# Nanobody edits against a Rhizophagus SAM domain protein

The target is a SAM domain-containing protein from the fungus Rhizophagus, and the sequence used may be just one domain of it.

Target sequence: MSTTSTTPVNPIVIQMPYPYSPSPSNTSIHPTSIHPILSPTTNHELPSVTEFFLNLNQKYNCNNVYSKFENAFLEEEIMVNAIKDLTDEQMIKLGIVKIGWQKNIRQAAQRY

Its binding site includes helical residues K68, F69, N71, A72, E75, I92, K93, L94 and W101, along with loop residues G95, V97 and K98.

The binder is a nanobody, numbered sequentially rather than by an antibody scheme.

Starting sequence: EVQLVESGGGLVQAGGSLRLSCVASGITLSDDILAWYRQPPGNERDWVATIYEGTILYADSVKGRFTVSRDNAKNTLYLQMNSLEPEDTATYYCWDIVNSIWGQGTLVTVSS

A model of the two together, with the target as the first chain:
Amino acid sequence: MSTTSTTPVNPIVIQMPYPYSPSPSNTSIHPTSIHPILSPTTNHELPSVTEFFLNLNQKYNCNNVYSKFENAFLEEEIMVNAIKDLTDEQMIKLGIVKIGWQKNIRQAAQRY
Amino acid sequence: EVQLVESGGGLVQAGGSLRLSCVASGITLSDDILAWYRQPPGNERDWVATIYEGTILYADSVKGRFTVSRDNAKNTLYLQMNSLEPEDTATYYCWDIVNSIWGQGTLVTVSS
């Protein structure tokens, strides 16, 4: 039996959603609705993954719950602006196994 | 040094059972989010199950046949595999998601 400390795969490869073309135009565009009164994203400096999860710990008044995911995200090179696009299965693969965690993380990530 | 070492793999007939072990050193497993993955020959790594405290989630393909457990006194994670099928043939890995540490894997071969 080998006792080496080498791992067979350094990072686990979690495929992000494929390159979608930028959202194919919403074919139900309302003629009178101005979907994008949204201002440009003027204050979207991305927090680090570390900051993002620390803020969640603070928001939900919990001890180091959300920071537990930091290393998996760093290893997979998942930036905060990609978090809203993670599927439930991808979140589970990153260790986010409780529905409440998944919802809280996705909700917090919407503004990025 | 932190290490995870899997064992218990081998050759088994379809319908049979095996129990895999993942022994940790350098860390305490009870505080971590842990997972089992498997890599069938020539294929990508597949998620099998994740455990954190009392929450365990399984991939649909193994639900009802595989059981994860943990022995904190032995710092060991287990995977009990029952009703094995040839499609379960793979190298099985444990992963400490919090520290992002993988074991070297243990091979399970299920003959038809």

Each design edits the incumbent, the best binder so far, and is compared with it. All structures and binding effects here are computed, not measured, and may be mistaken.

## I97L and S100E

What happens when CDR3 takes both I97L and S100E?

The modelled interface deteriorates, and the incumbent stays. Binder I97 packs against target L94 and G95, while binder S100 hydrogen-bonds to target E75. A glutamate there might repel E75, but the design has no reliable pose and neither edit is isolated.

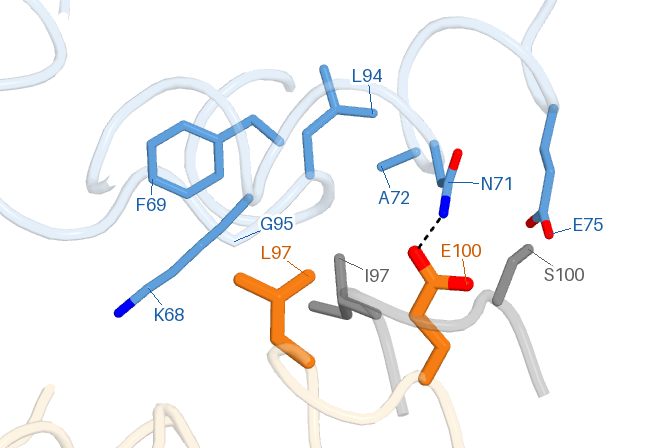
I97L and S100E near target E75, L94 and G95, with old side chains gray, new ones orange and target residues blue. Here and below, any dashes link polar atoms that lie close in one sampled model; the text follows the consensus of the predictions, so the two can differ.

## T55P and L57T

How does CDR2 respond to T55P with L57T?

The pair is predicted to be harmless but brings no gain, so it is dropped. Both original side chains touch target V97, and binder L57 also reaches target I92. The new placement is uncertain, leaving the tie unexplained.

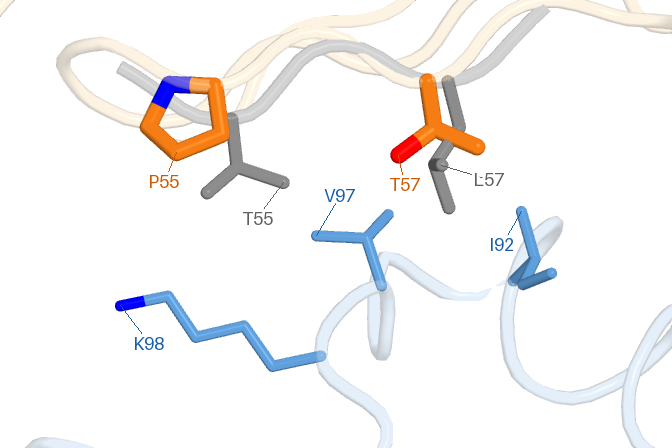
T55P and L57T beside target I92, V97 and K98.

## I97Y

What does I97Y do alone in CDR3?

This edit is predicted to be harmful and is discarded. It puts a large aromatic ring where a compact, branched side chain meets target L94 and G95. Crowding is plausible, though no dependable pose confirms it.

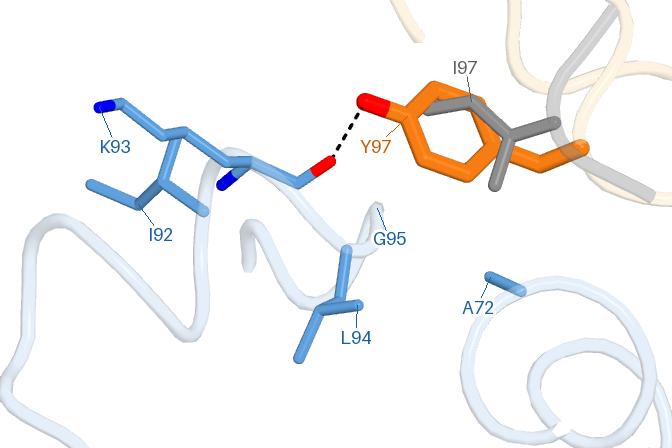
I97Y with target K93, L94 and G95.

## I97Y and V98I

What if I97Y comes with its CDR3 neighbor V98I?

Again the modelled interface deteriorates, with no clear pose. In the incumbent, binder V98 rests against target K68 and hydrogen-bonds through its backbone to target N71. The tyrosine could account for the loss by itself, so little is learned about V98I.

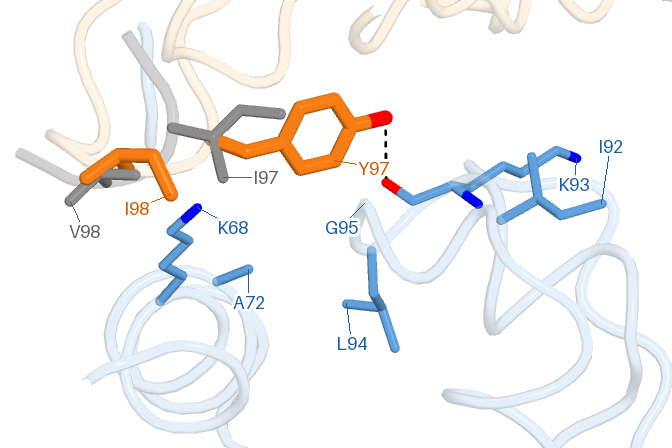
I97Y and V98I near target K68, L94 and G95.

## T55K and V98L

How does T55K in CDR2 combine with V98L in CDR3?

Together they are predicted to be harmful, and neither is kept. The lysine brings charge to a contact with target V97, near target K98, while the leucine adds bulk beside target K68. Either could be responsible, and the pose is too uncertain to tell.

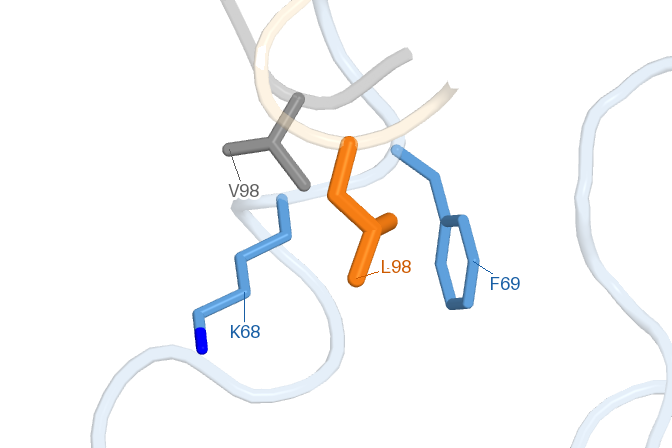
V98L beside target K68 and F69.

## T50S

What follows when T50S removes a methyl group in CDR2?

The modelled interface holds level, and the incumbent remains. Serine only grazes target V97, where threonine packs against it. As the pose shifts, binder I33, T55 and L57 lose contact with target G95, V97 and I92, respectively. Binder W95 gains target A72 and binder S100 gains target N71, perhaps compensating.

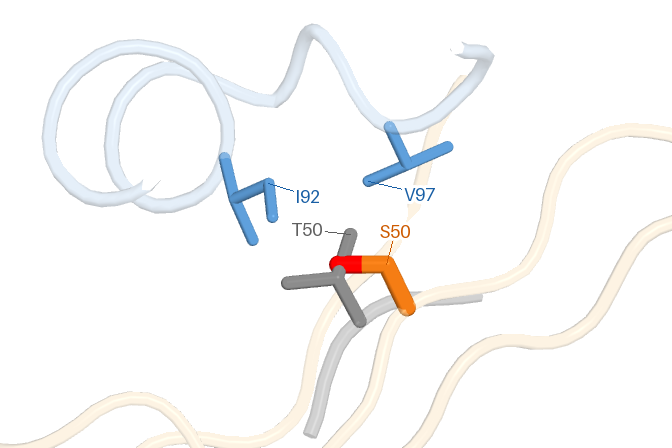
T50S with target I92 and V97.

## T55W

What is the effect of T55W in CDR2?

It is predicted to be harmless, with no advantage worth keeping. In a shifted pose, tryptophan lies against target K98 instead of target V97. A ring can pack along a lysine's hydrocarbon stem, so one contact seems simply to replace another.

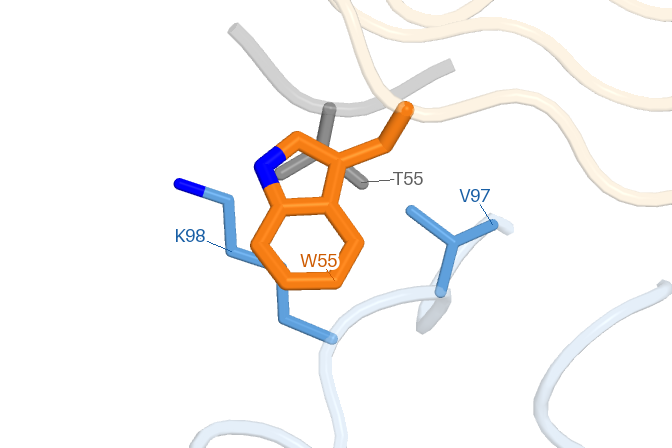
T55W beside target V97 and K98.

## T55V

And T55V at the same position?

The modelled interface is essentially unchanged, so threonine stays. Valine swaps the hydroxyl for a methyl and still packs on target V97, although the pose moves. The hydroxyl appears to matter little.

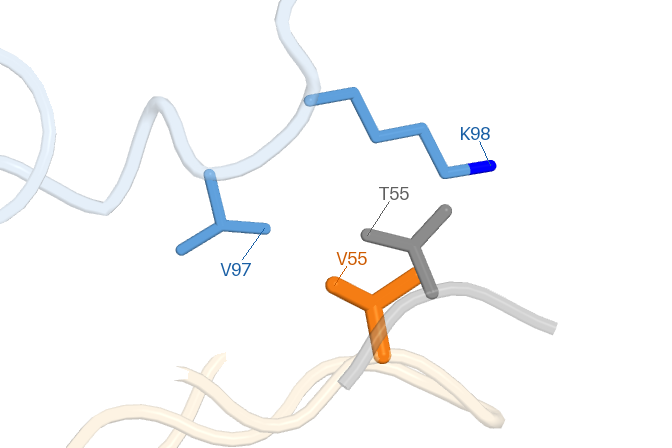
T55V next to target V97 and K98.

## Y52K and L57Q

What comes of Y52K and L57Q, both in CDR2?

The prediction is that they are harmful, and the incumbent stands. Binder Y52 packs against target K68 and W101, and binder L57 against target I92 and V97. Losing the ring and placing positive charge near K68 may be costly, but the edits are confounded and no trustworthy pose emerges.

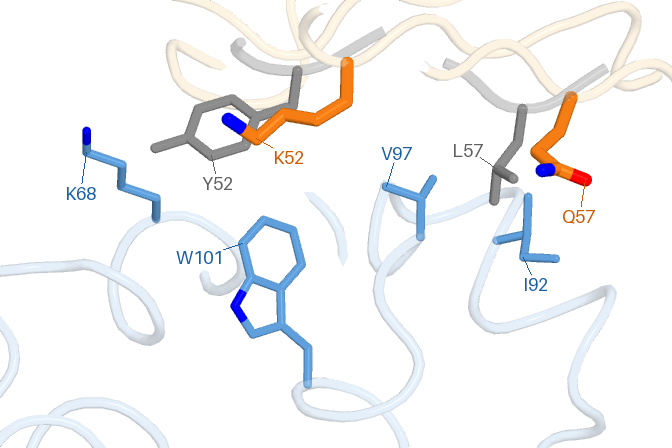
Y52K and L57Q with target K68, I92, V97 and W101.

## T55F and L57T

How does the CDR2 pair T55F and L57T fare?

The modelled interface neither improves nor deteriorates, and the pair is set aside. Phenylalanine keeps position 55 on target V97, while the shorter threonine at 57 retains target I92 but loses V97. With the pose shifting, binder W95 picks up target A72. These changes may roughly cancel.

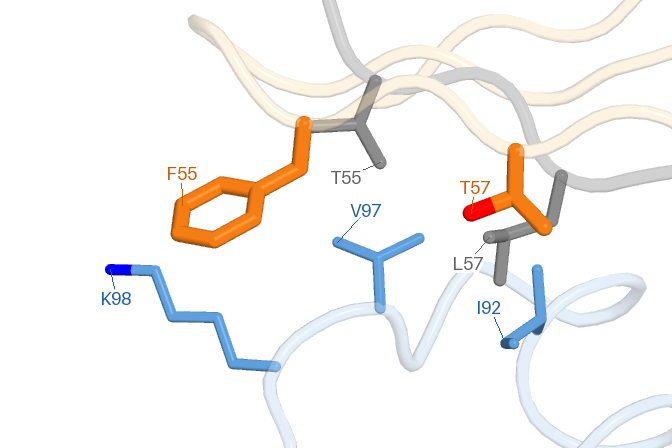
T55F and L57T near target I92, V97 and K98.

## D31S and V98Q

What about D31S in CDR1 with V98Q in CDR3?

These edits are predicted to be harmless, though not helpful enough to keep. Binder D31 only brushes target K68, and serine makes no lasting contact. Glutamine preserves both the packing on K68 and the backbone bond to target N71, suggesting that position 98 accepts polarity. In the shifted pose, binder Y52 replaces T55 against target V97, and binder W102 hydrogen-bonds to target E75.

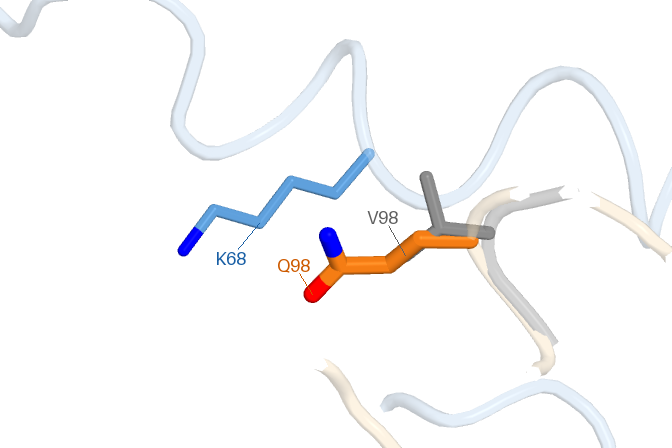
V98Q beside target K68.

## I33R and I97L

What results from I33R in CDR1 and I97L in CDR3?

The modelled interface deteriorates, so both are dropped. The two isoleucines cover target F69, L94 and G95, a nonpolar patch that would seem to suit arginine poorly. However, the pose is unresolved, and I97L has already appeared in an unfavorable pair.

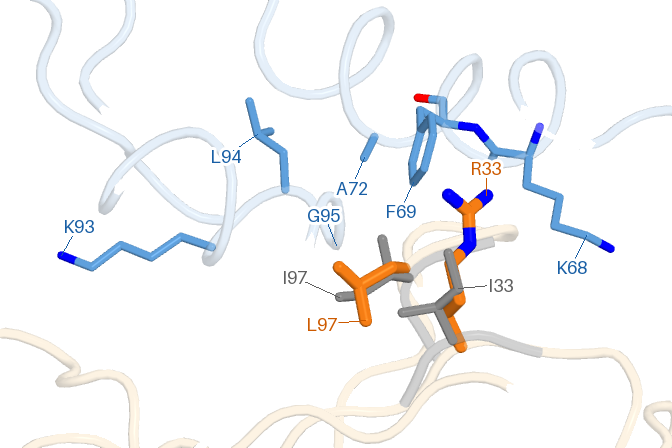
I33R and I97L near target F69, L94 and G95, with the variant laid onto the earlier design's pose.

## Y52W and T55L

How do Y52W and T55L affect CDR2?

They are predicted to be harmless, and the incumbent is retained. Tryptophan could supply a broad ring for target K68 and W101, as tyrosine does, and leucine could suit target V97. Without a credible pose, this remains conjecture.

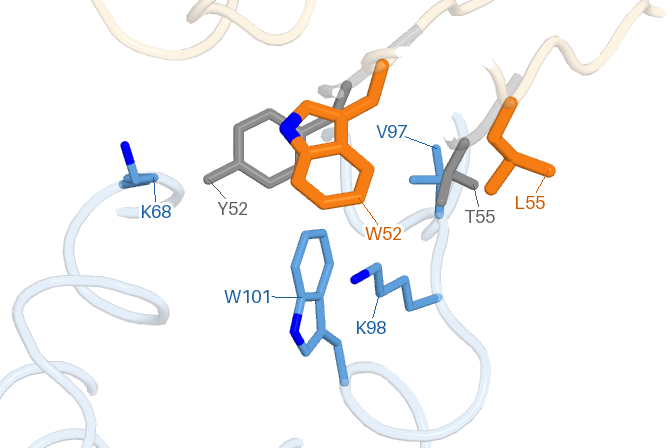
Y52W and T55L with target K68, V97, K98 and W101.

## L57M and V98T

What happens with L57M in CDR2 and V98T in CDR3?

The modelled interface improves, and this design becomes the incumbent. Flexible methionine keeps the packing on target I92 and V97. Threonine keeps the backbone bond to target N71 but gives up packing on target K68.

The pose shifts, bringing binder I33 against target K68. Binder Y52 now touches target F69 and hydrogen-bonds to the backbone of target V65, while binder I97 leaves target L94 and G95. The gain may come from this reseating, and neither edit can be credited alone.

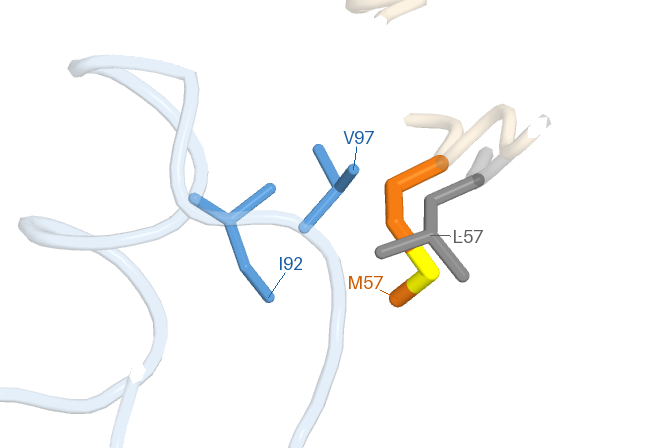
L57M beside target I92 and V97.

## Y52H

What does Y52H do in CDR2?

It is predicted to be harmful, so tyrosine stays. Histidine retains target W101 but loses target K68, F69 and the bond to V65, probably because its smaller ring cannot span them. As the pose moves, binder E53 trades packing on target W101 for a salt bridge to target K98, and binder I97 regains target L94, apparently without making up the loss.

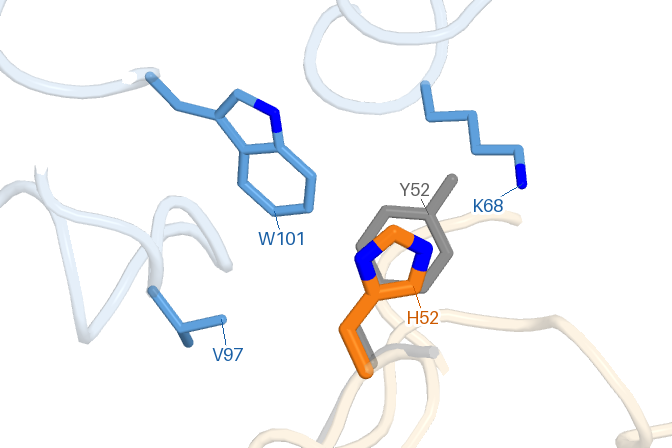
Y52H with target K68, V97 and W101, the old binder laid onto the new pose.

## M57H

How does M57H play out in CDR2?

This edit is predicted to be helpful and is carried forward. Histidine still packs on target I92 and V97 and adds a hydrogen bond to the V97 backbone. A ring with polar nitrogens plausibly suits a loop offering both nonpolar surface and exposed backbone.

The accompanying shift may also contribute. Binder D31 forms a salt bridge with target K68, and binder W47 reaches target E89. Binder Y52 gains target K98 while releasing V65 and F69, and binder E53 leaves target W101.

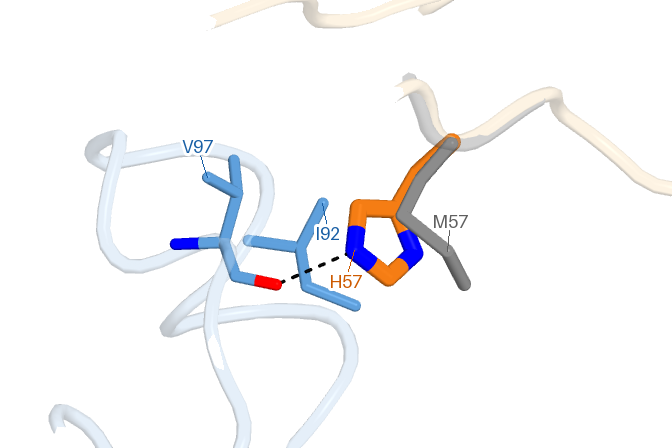
M57H with target I92 and V97, the old binder laid onto the new pose.

## T28S and S100G

What is the effect of T28S in CDR1 with S100G in CDR3?

The modelled interface improves, giving a new incumbent with both edits. Position 28 has no consistent target contact before or after. Glycine forfeits serine's hydrogen bond to target E75 and nearly all its packing on target N71. These contacts do not explain the gain. Added backbone freedom might permit the shift in pose, but neither edit is tested alone.

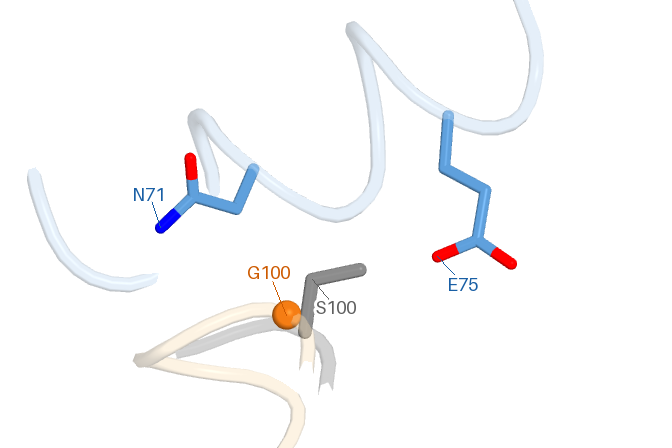
S100G beside target N71 and E75.

## Y52E

What follows from Y52E in CDR2?

The modelled interface deteriorates sharply, and the edit is rejected. Tyrosine packs against target K68, K98 and W101, whereas glutamate keeps only W101 and forms no salt bridge with either lysine. Binder D31 also loses its bridge to target K68, although binder T50 gains a bond to the backbone of target I92. The lysines seem to offer this position a packing surface more than a charge partner.

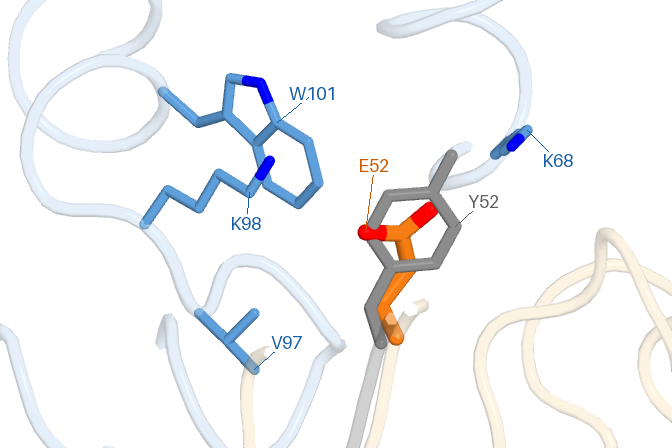
Y52E with target K68, V97, K98 and W101.

## The resulting design

The best design overall carries T28S, L57H (by way of methionine), V98T and S100G. It is predicted to bind far better than the start, with moderate confidence in the modelled interface.

Final sequence: EVQLVESGGGLVQAGGSLRLSCVASGISLSDDILAWYRQPPGNERDWVATIYEGTIHYADSVKGRFTVSRDNAKNTLYLQMNSLEPEDTATYYCWDITNGIWGQGTLVTVSS

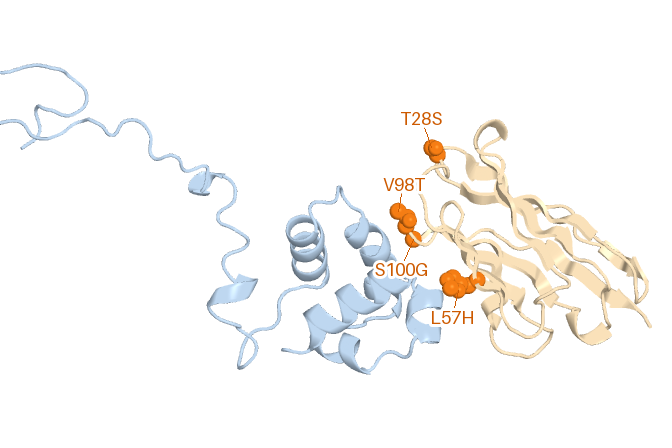
The whole final complex, with the target pale blue, the binder pale orange and side chains that differ from the start as orange spheres.

## What this target wants

The predictions favor a large aromatic side chain at binder position 52, where tyrosine spans target K68, K98 and W101. At binder position 57 they favor histidine, which combines packing on target I92 and V97 with a backbone hydrogen bond. These two positions have the clearest support from single edits.

In the final model, binder I33 and I97 cover target F69, L94 and G95, and binder W47 and W95 pack on target I92, K93 and A72. Binder D31 and E53 pair with target K68 and K98, binder T98 bonds through its backbone to target N71, and binder W102 bonds to target E75. Threonine at 98 and glycine at 100 are favored, though only as members of paired edits. Binder position 55 accepts varied uncharged residues, and position 50 tolerates serine.

The predictions argue against glutamate or histidine at binder position 52 and tyrosine at 97. Lysine at 52 or 55, arginine at 33, glutamine at 57, leucine at 97 or 98, isoleucine at 98 and glutamate at 100 warrant caution, although each appears only in unfavorable pairs.